The target is the phenylacetic acid degradation protein PaaY from Rhodobacterales.

Target sequence: MRGDFGRIVIGDGANVQDNCIIHSFPGRDAVVESDGHIGHGAILHGCTVGRNALVGMNSVIMDGVELGAESIVGAQAFVRGETVIPPRSMVVGSPAKVIREVSEKEIAWKTRGTAEYQQLARDCLAGLTPVEPLKAVEANRPGMAASDVVSIQEARRTSS

Starting minibinder sequence: SSSAYYVVYKGKKFYYEDGKLYLKDSLVIKDLKTDKEVDDMDYNYIIDSMNIFVIEGRLILLLKVKNLDTGKKEALLIVEKPN

A model of the two together, with the target as the first chain:
Amino acid sequence: MRGDFGRIVIGDGANVQDNCIIHSFPGRDAVVESDGHIGHGAILHGCTVGRNALVGMNSVIMDGVELGAESIVGAQAFVRGETVIPPRSMVVGSPAKVIREVSEKEIAWKTRGTAEYQQLARDCLAGLTPVEPLKAVEANRPGMAASDVVSIQEARRTSS
Amino acid sequence: SSSAYYVVYKGKKFYYEDGKLYLKDSLVIKDLKTDKEVDDMDYNYIIDSMNIFVIEGRLILLLKVKNLDTGKKEALLIVEKPN
Repeated sequence: MRGDFGRIVIGDGANVQDNCIIHSFPGRDAVVESDGHIGHGAILHGCTVGRNALVGMNSVIMDGVELGAESIVGAQAFVRGETVIPPRSMVVGSPAKVIREVSEKEIAWKTRGTAEYQQLARDCLAGLTPVEPLKAVEANRPGMAASDVVSIQEARRTSS
Repeated sequence: SSSAYYVVYKGKKFYYEDGKLYLKDSLVIKDLKTDKEVDDMDYNYIIDSMNIFVIEGRLILLLKVKNLDTGKKEALLIVEKPN
């Protein structure tokens, strides 16, 4: 018998970092859409994480939340159940609130960080030498939280 | 066993229980340090971390484990075989 539990769906290009809990229920699938990026220790509880969104580490996303595409949830945020968050929202706090729109620079920064993880996964598939992949931005930098984004972005923009 | 520790991907269940990762379909398990395939995950391991990726339509699990027989930390790659 299938079916007394919801589904857990992980879209193409998505990643879920360590210590995360993803929990679903009948009628409450847990979905991470394409390029979704789930930070360490996050809890996804019967919710939808939109395309190319970032869920900060140790945050909690409760039942029926719809996190709009390209949104950023700050580290340790608590998003109350049934909250519908528009695309490109910066979401912080416990309880979480939308505090502003995500800028084009922040979307580009998130996209590049996620691409590093996607490239790591491709390197692993190709049988390349094992890497220390968890030294990537996402693993070591809580700066994907809304409150810290600008200061960390300055450090990262020195591309040589 | 709790449902909090599993994922359904393409109609297949992948779950973690009692310190073991249970895999329902054919996967390739690779020791990232030695670059060698491992036949089975039913070793005496403690899973310290598990990272989940989906890339090019394939499920990938990157594990850091402690091998209780050797006492060493190891990195394992588990990859959904292509269709």

All structures and substitution effects described here are computed predictions, not measurements.

## Round 1

Swapped into the starting design, Glu56Ser, Arg58Tyr and Ile60Met impair predicted binding. They remove two charges from the binder's strand 6 and the loop before it, but neither design can be placed reliably on the target, so contacts cannot explain the loss. The starting design remains the parent, the sequence on which the next round builds.

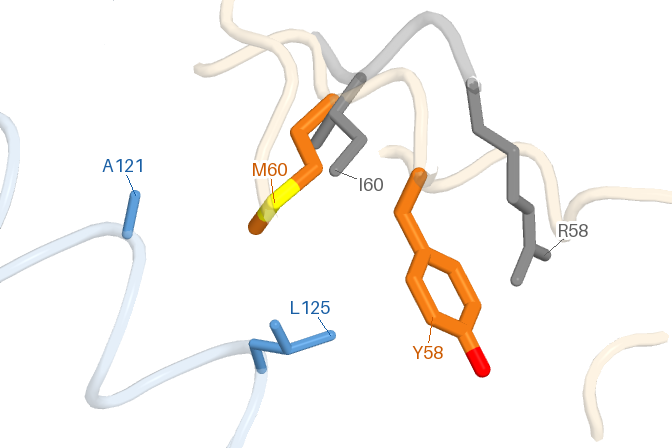
Ile60Met and Arg58Tyr near target Ala121 and Leu125, with the parent laid onto the variant's pose, old side chains in gray, new ones in orange and target residues in blue. These views use one predicted model apiece and draw its polar contacts as dashes; only those that persist from model to model count as bonds in the text.

## Round 2

The Ile55Val/Glu56Asp variant is predicted to bind about as well as the parent. Each substitution trims a carbon while preserving the side chain's character, and the binder's placement stays uncertain. Neither is kept.

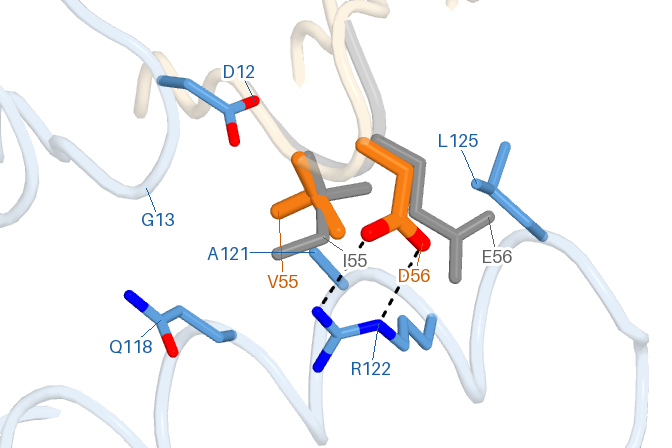
Ile55Val and Glu56Asp with target Asp12, Gln118, Arg122 and Leu125.

## Round 3

Val7Leu and Val8Met leave the binder's modelled affinity essentially unchanged. The variant can be placed on the target, but these strand 1 residues offer little: Leu7 makes no consistent contact, and Met8 only grazes target Ile8. The parent stays.

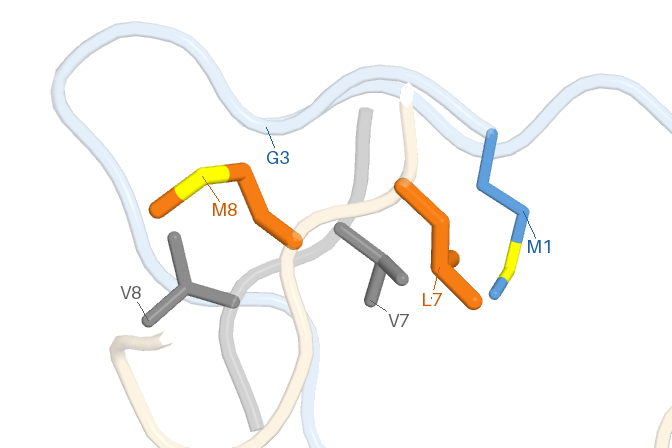
Val7Leu and Val8Met near target Met1 and Gly3, with the parent laid onto the variant's pose.

## Round 4

Introduced together, Lys13Glu, Val54Ala and Glu56Asp greatly boost predicted binding. Unlike the parent, this variant has a well-defined pose. Ala54, in binder strand 5, rests against target Ile10 and forms backbone hydrogen bonds with target Gly13 and Ala14. The binder's loop residue Asp56 makes a salt bridge with target Arg122, while Glu13 in strand 2 just brushes target Arg7.

A small side chain at 54 plausibly lets the backbones approach closely. Glu56Asp brings no gain alongside Ile55Val in round 2, but no substitution here is tested alone. All three enter the new parent.

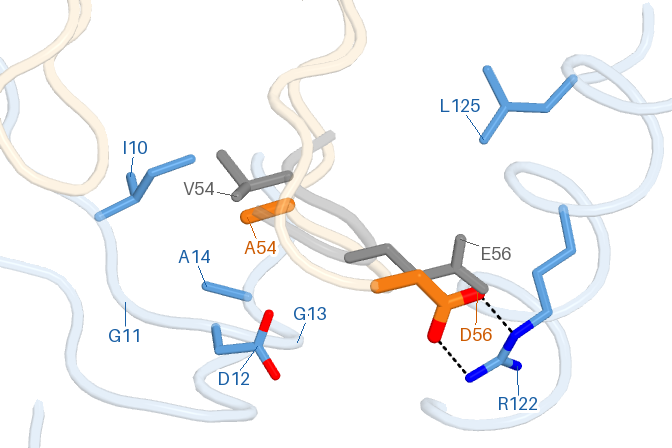
Val54Ala and Glu56Asp with target Ile10, Gly13, Ala14 and Arg122.

## Round 5

The Phe53Ile/Asp56His/Leu77Phe variant is expected to bind far worse. In the parent, Phe53 lies against target Asn15, Tyr117 and Ala121, Asp56 pairs with target Arg122, and Leu77 meets target Cys124. The variant has no reliable pose. Losing an aromatic face, removing a negative charge or crowding strand 7 could each be responsible, and all three substitutions are dropped.

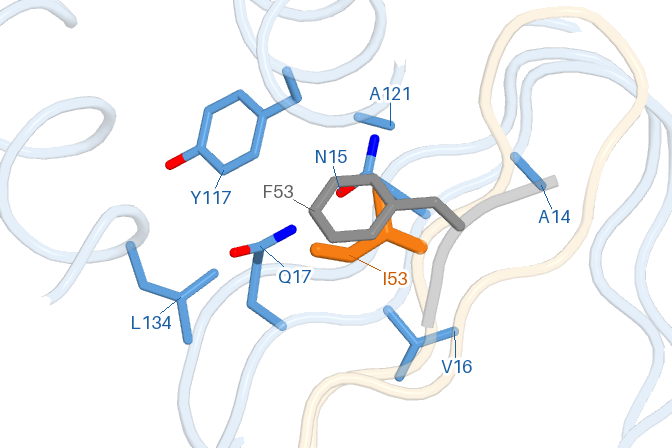
Phe53Ile laid onto the parent's pose, near target Asn15, Tyr117 and Ala121.

## Round 6

Ser49Asn and Arg58Pro render the binder much less potent in the prediction. The parent's Ser49 sits against target Asp18 and its Arg58 skims target Leu125, whereas the variant's position is unresolved. Proline lacks a backbone amide hydrogen and may distort strand 6, although Asn49 could also contribute. The parent is retained.

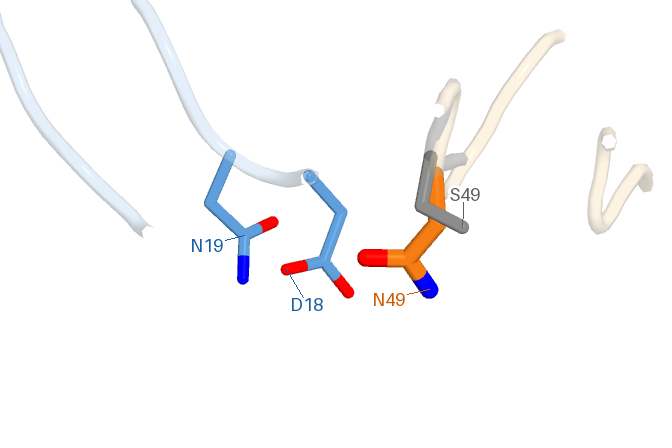
Ser49Asn laid onto the parent's pose, beside target Asp18 and Asn19.

## Round 7

Placed in the parent, Tyr5Asn, Tyr15Glu and Leu32Met severely impair computed binding. Beforehand, binder Tyr5 and Tyr15 only lightly touch target Phe5 and Arg2, respectively, and binder Leu32 has no stable contact. Such slight contacts hardly explain why the defined pose disappears; the tyrosines may instead support the binder's own sheet. None is carried forward.

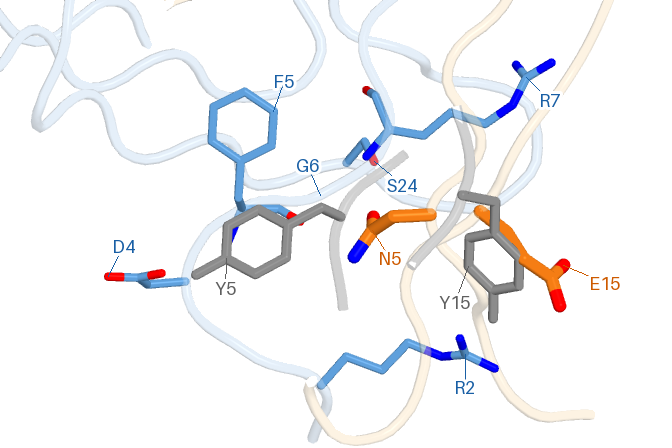
Tyr5Asn and Tyr15Glu laid onto the parent's pose, near target Arg2, Phe5 and Arg7.

## Round 8

The Tyr15Phe/Ile60Leu/Leu62Ile variant is predicted to bind better. Binder position 15 goes from grazing target Arg2 to packing against target Arg2 and Phe5, both suitable partners for an aromatic ring. In strand 6, Leu60 keeps the contacts with target Ala121 and Leu125 and adds Cys124, while position 62 trades target Cys124 and Leu134 for Val131.

The pose also shifts: binder Lys10 gains a salt bridge with target Asp12, binder Glu17 reaches target Phe5, and binder Val8 leaves target Val9. The benefit may come from this overall reseating, and the variant becomes the parent.

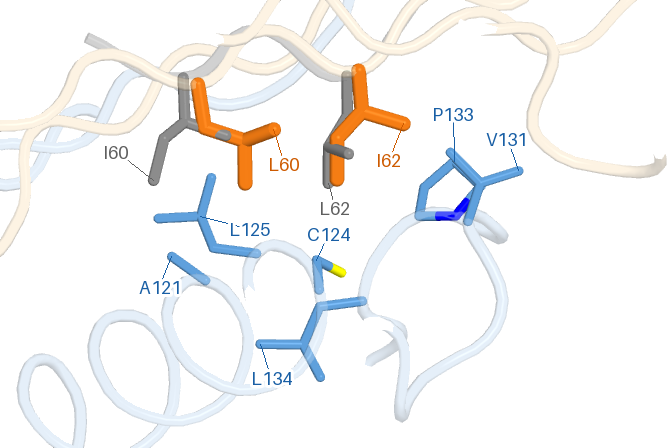
Ile60Leu and Leu62Ile with target Ala121, Cys124, Leu125, Val131 and Leu134.

## Round 9

Tyr6Phe, Phe15Met and Ala75Leu make the binder neither more nor less potent, as modelled. Binder position 6 keeps its backbone hydrogen bond to target Ile8 and its contact with target Arg7, but loses Arg2. Binder Met15 gives up the ring's contacts, and position 75 exchanges a glancing touch on target Val131 for one on Glu138.

As the pose moves, binder Glu17 leaves target Phe5 and binder Val8 regains target Val9, which may offset the losses. The parent is unchanged.

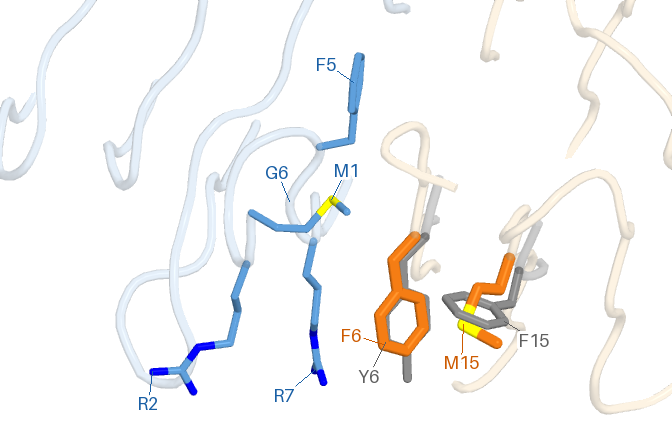
Tyr6Phe and Phe15Met with target Arg2, Phe5 and Arg7.

## Round 10

Swapped into the parent, Phe15Tyr and Lys24Glu boost predicted binding. The restored Tyr15 lies against target Arg2 and Phe5, as the phenylalanine does. The binder's loop residue Lys24 has no consistent partner, but Glu24 forms a salt bridge with target Arg2. Binder Val8 and Ile55 also gain packing against target Val9 and Leu125, respectively.

The charge reversal is the likelier cause, since it offers the arginine a complementary carboxylate, though it is not tested separately. Both substitutions are carried forward.

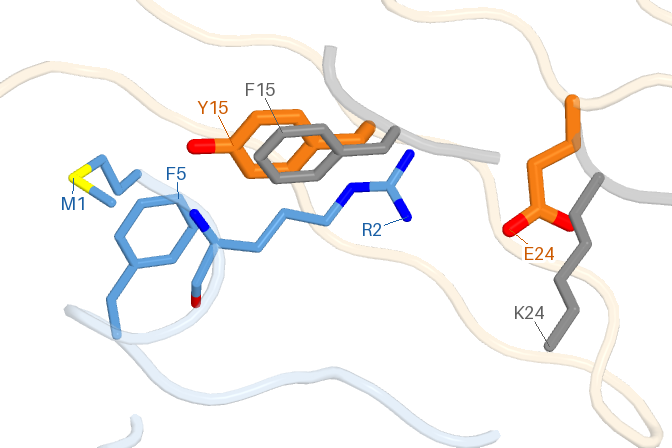
Phe15Tyr and Lys24Glu with target Met1, Arg2 and Phe5.

## Round 11

The Glu13Asp/Ala54Ile variant binds far worse in the prediction. In the current parent, Glu13 forms a salt bridge with target Arg2, which the shorter Asp13 does not maintain. Binder Ile54 keeps the backbone bonds and spreads its packing from target Ile10 to Gly11 and Asp12.

Nearby, the backbone of binder Asp56 and Gly57 now bonds to target Asp12, but strand 1 loosens: Ala4 loses target Phe5, and Tyr6 loses target Arg2 and its backbone bond to target Ile8. Bulk at 54 may add local contacts at the expense of distant ones. Neither substitution is kept.

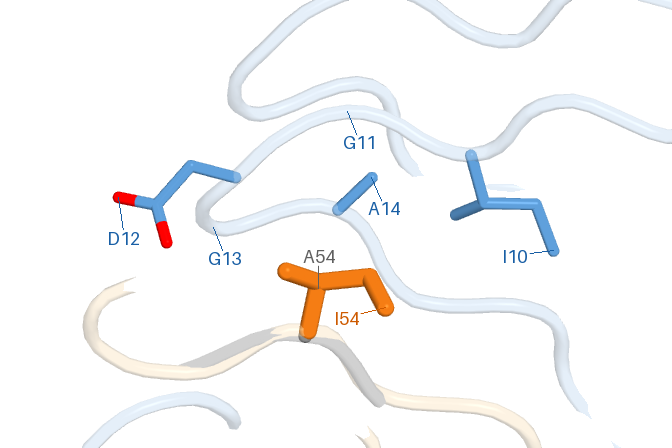
Ala54Ile beside the target segment from Ile10 to Ala14.

## Round 12

Glu24Ile, Leu32Ile and Leu60Pro leave the binder with much weaker computed affinity. No dependable pose remains. Binder Ile24 cannot make the salt bridge to target Arg2, and proline may disrupt strand 6 where Leu60 meets target Ala121 and Leu125. Binder Leu32 only brushes target Val131, so its replacement seems a less likely cause. The parent stands.

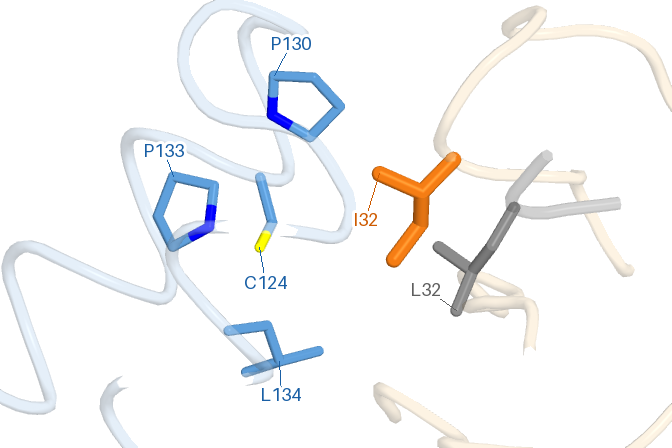
Leu32Ile laid onto the parent's pose, near target Cys124, Pro130, Pro133 and Leu134.

## Round 13

Made together, Lys10Val, Phe53Ser and Ala54Val sharply impair modelled binding. Binder Val10 forfeits the salt bridge with target Asp12 and merely grazes target Ile8 and Val9. Binder Ser53 loses target Tyr117 and makes only faint contacts where the ring sits in the parent.

Binder Val54 extends to target Gly11 and Asp12, the pose shifts, and binder Tyr6 again loses its backbone bond to target Ile8. The resemblance to round 11 suggests that branched side chains fit poorly at 54, though the other substitutions may share the blame. All are discarded.

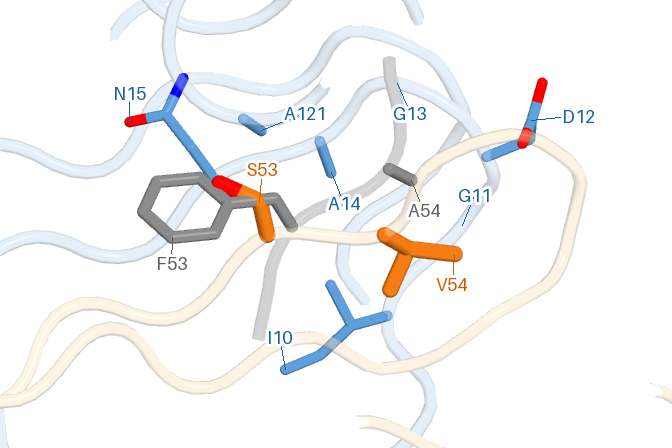
Ala54Val and Phe53Ser with target Ile10 through Asn15 and Ala121.

## Round 14

The Phe53Tyr/Ile55Leu/Leu63Met variant is expected to bind worse. Binder Tyr53 keeps the ring's partners, and position 63 stays out of contact. Binder Leu55 still meets target Gln118, Ala121 and Arg122 but misses Leu125, so isoleucine's shape may suit this helix better.

Binder Asn51 gains a hydrogen bond to target Gln17, but binder Val8, Glu17 and Ser49 lose interactions with target Val9, Met1 and Asp18, respectively. The parent is kept.

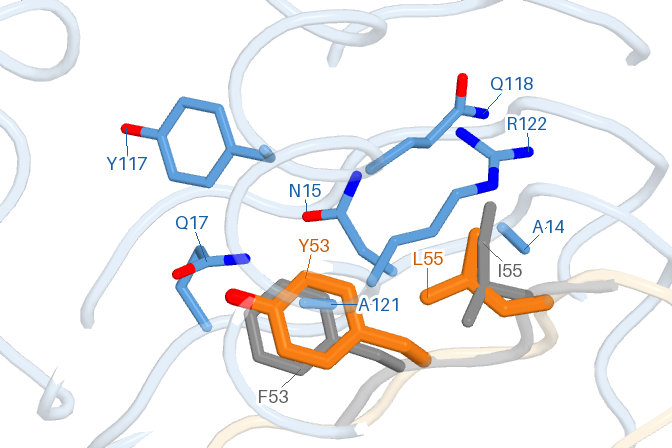
Phe53Tyr and Ile55Leu with target Asn15, Tyr117, Gln118, Ala121 and Arg122.

## Round 15

Glu13Gln, Glu17Tyr and Leu60Phe are predicted to render the binder far less potent. The binder's neutral Gln13 loses the salt bridge with target Arg2, and its Tyr17 keeps neither the hydrogen bond to the target's Met1 backbone nor the contact with target Phe5.

Binder Phe60 adds target Cys124 to the leucine's partners, yet binder Phe53 loses target Tyr117, among other losses. The larger side chain may disturb neighbouring packing, but its effect cannot be separated from removal of the glutamates. None is adopted.

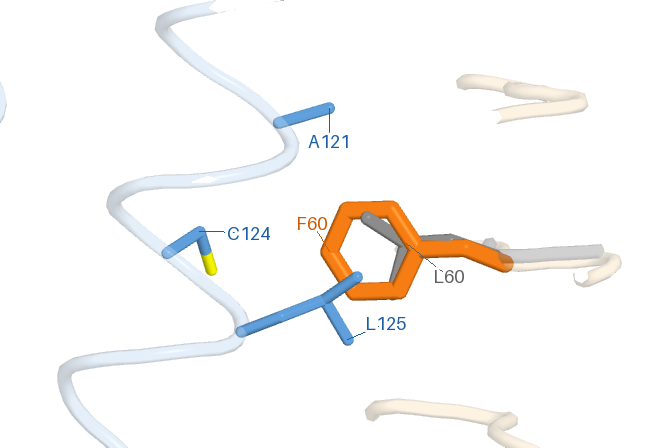
Leu60Phe with target Ala121, Cys124 and Leu125.

## Round 16

Introduced into the parent, Tyr9Glu, Leu63Glu and Ala75Ser greatly weaken predicted binding. Binder Tyr9 lies along target Ile10, Gly11 and Asp12 and hydrogen-bonds to that aspartate. Glu9 keeps none of this, perhaps because like charges repel. The pose shifts, and binder Tyr6 loses its backbone bond to target Ile8.

Binder positions 63 and 75 have no stable target contact before or after, though polar residues there might unsettle the fold. The parent is retained.

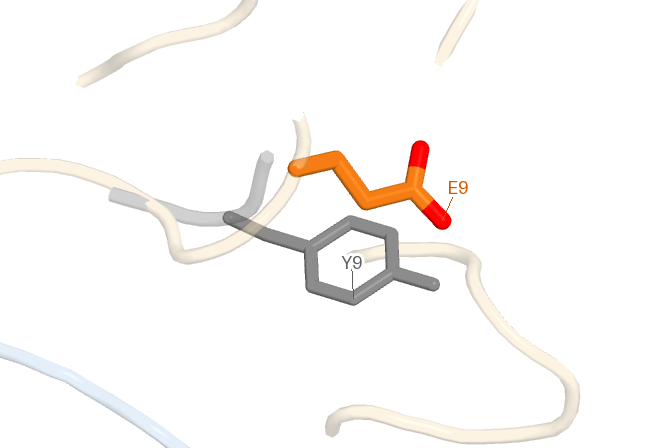
Tyr9Glu with the parent laid onto the variant's pose and no target residue close enough to draw.

## What the predictions favor

The best design overall comes from round 10 and is predicted to bind far better than the start, with a confidently modelled interface. It carries Lys13Glu, Lys24Glu, Val54Ala, Glu56Asp, Ile60Leu and Leu62Ile.

Final sequence: SSSAYYVVYKGKEFYYEDGKLYLEDSLVIKDLKTDKEVDDMDYNYIIDSMNIFAIDGRLLLILKVKNLDTGKKEALLIVEKPN

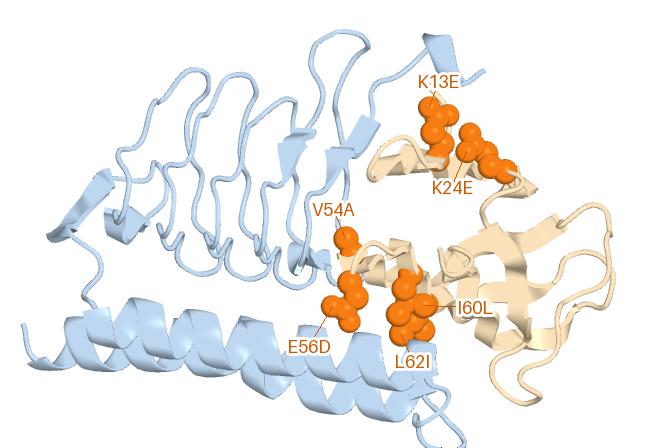
The final complex, with the target in pale blue, the binder in pale orange and side chains that differ from the start as orange spheres.

The predictions favor a binder that pairs backbone to backbone with PaaY. Binder Tyr6 and Val8 bond to the target strand bearing Ile8 and Ile10, while binder Met50, Ile52 and Ala54 follow the target from Asp18 back to Gly13. A small residue at 54 and tyrosine at 9 appear to support this arrangement.

Against the target helix from Tyr117 to Leu125, they favor closely fitted hydrophobic side chains: binder Phe53, Ile55 and Leu60. Around these, they favor complementary charges, with binder Glu13 and Glu24 facing target Arg2, binder Lys10 facing target Asp12, and binder Asp56 facing target Arg122. An aromatic ring at binder position 15 covers target Arg2 and Phe5, although one variant does comparably without it.

Because substitutions are tested in groups, the cautions are inferences: avoid branched bulk at 54, proline in strand 6, loss of the rings at 9 and 53, and shortening or neutralizing the side chains that reach the target's charges.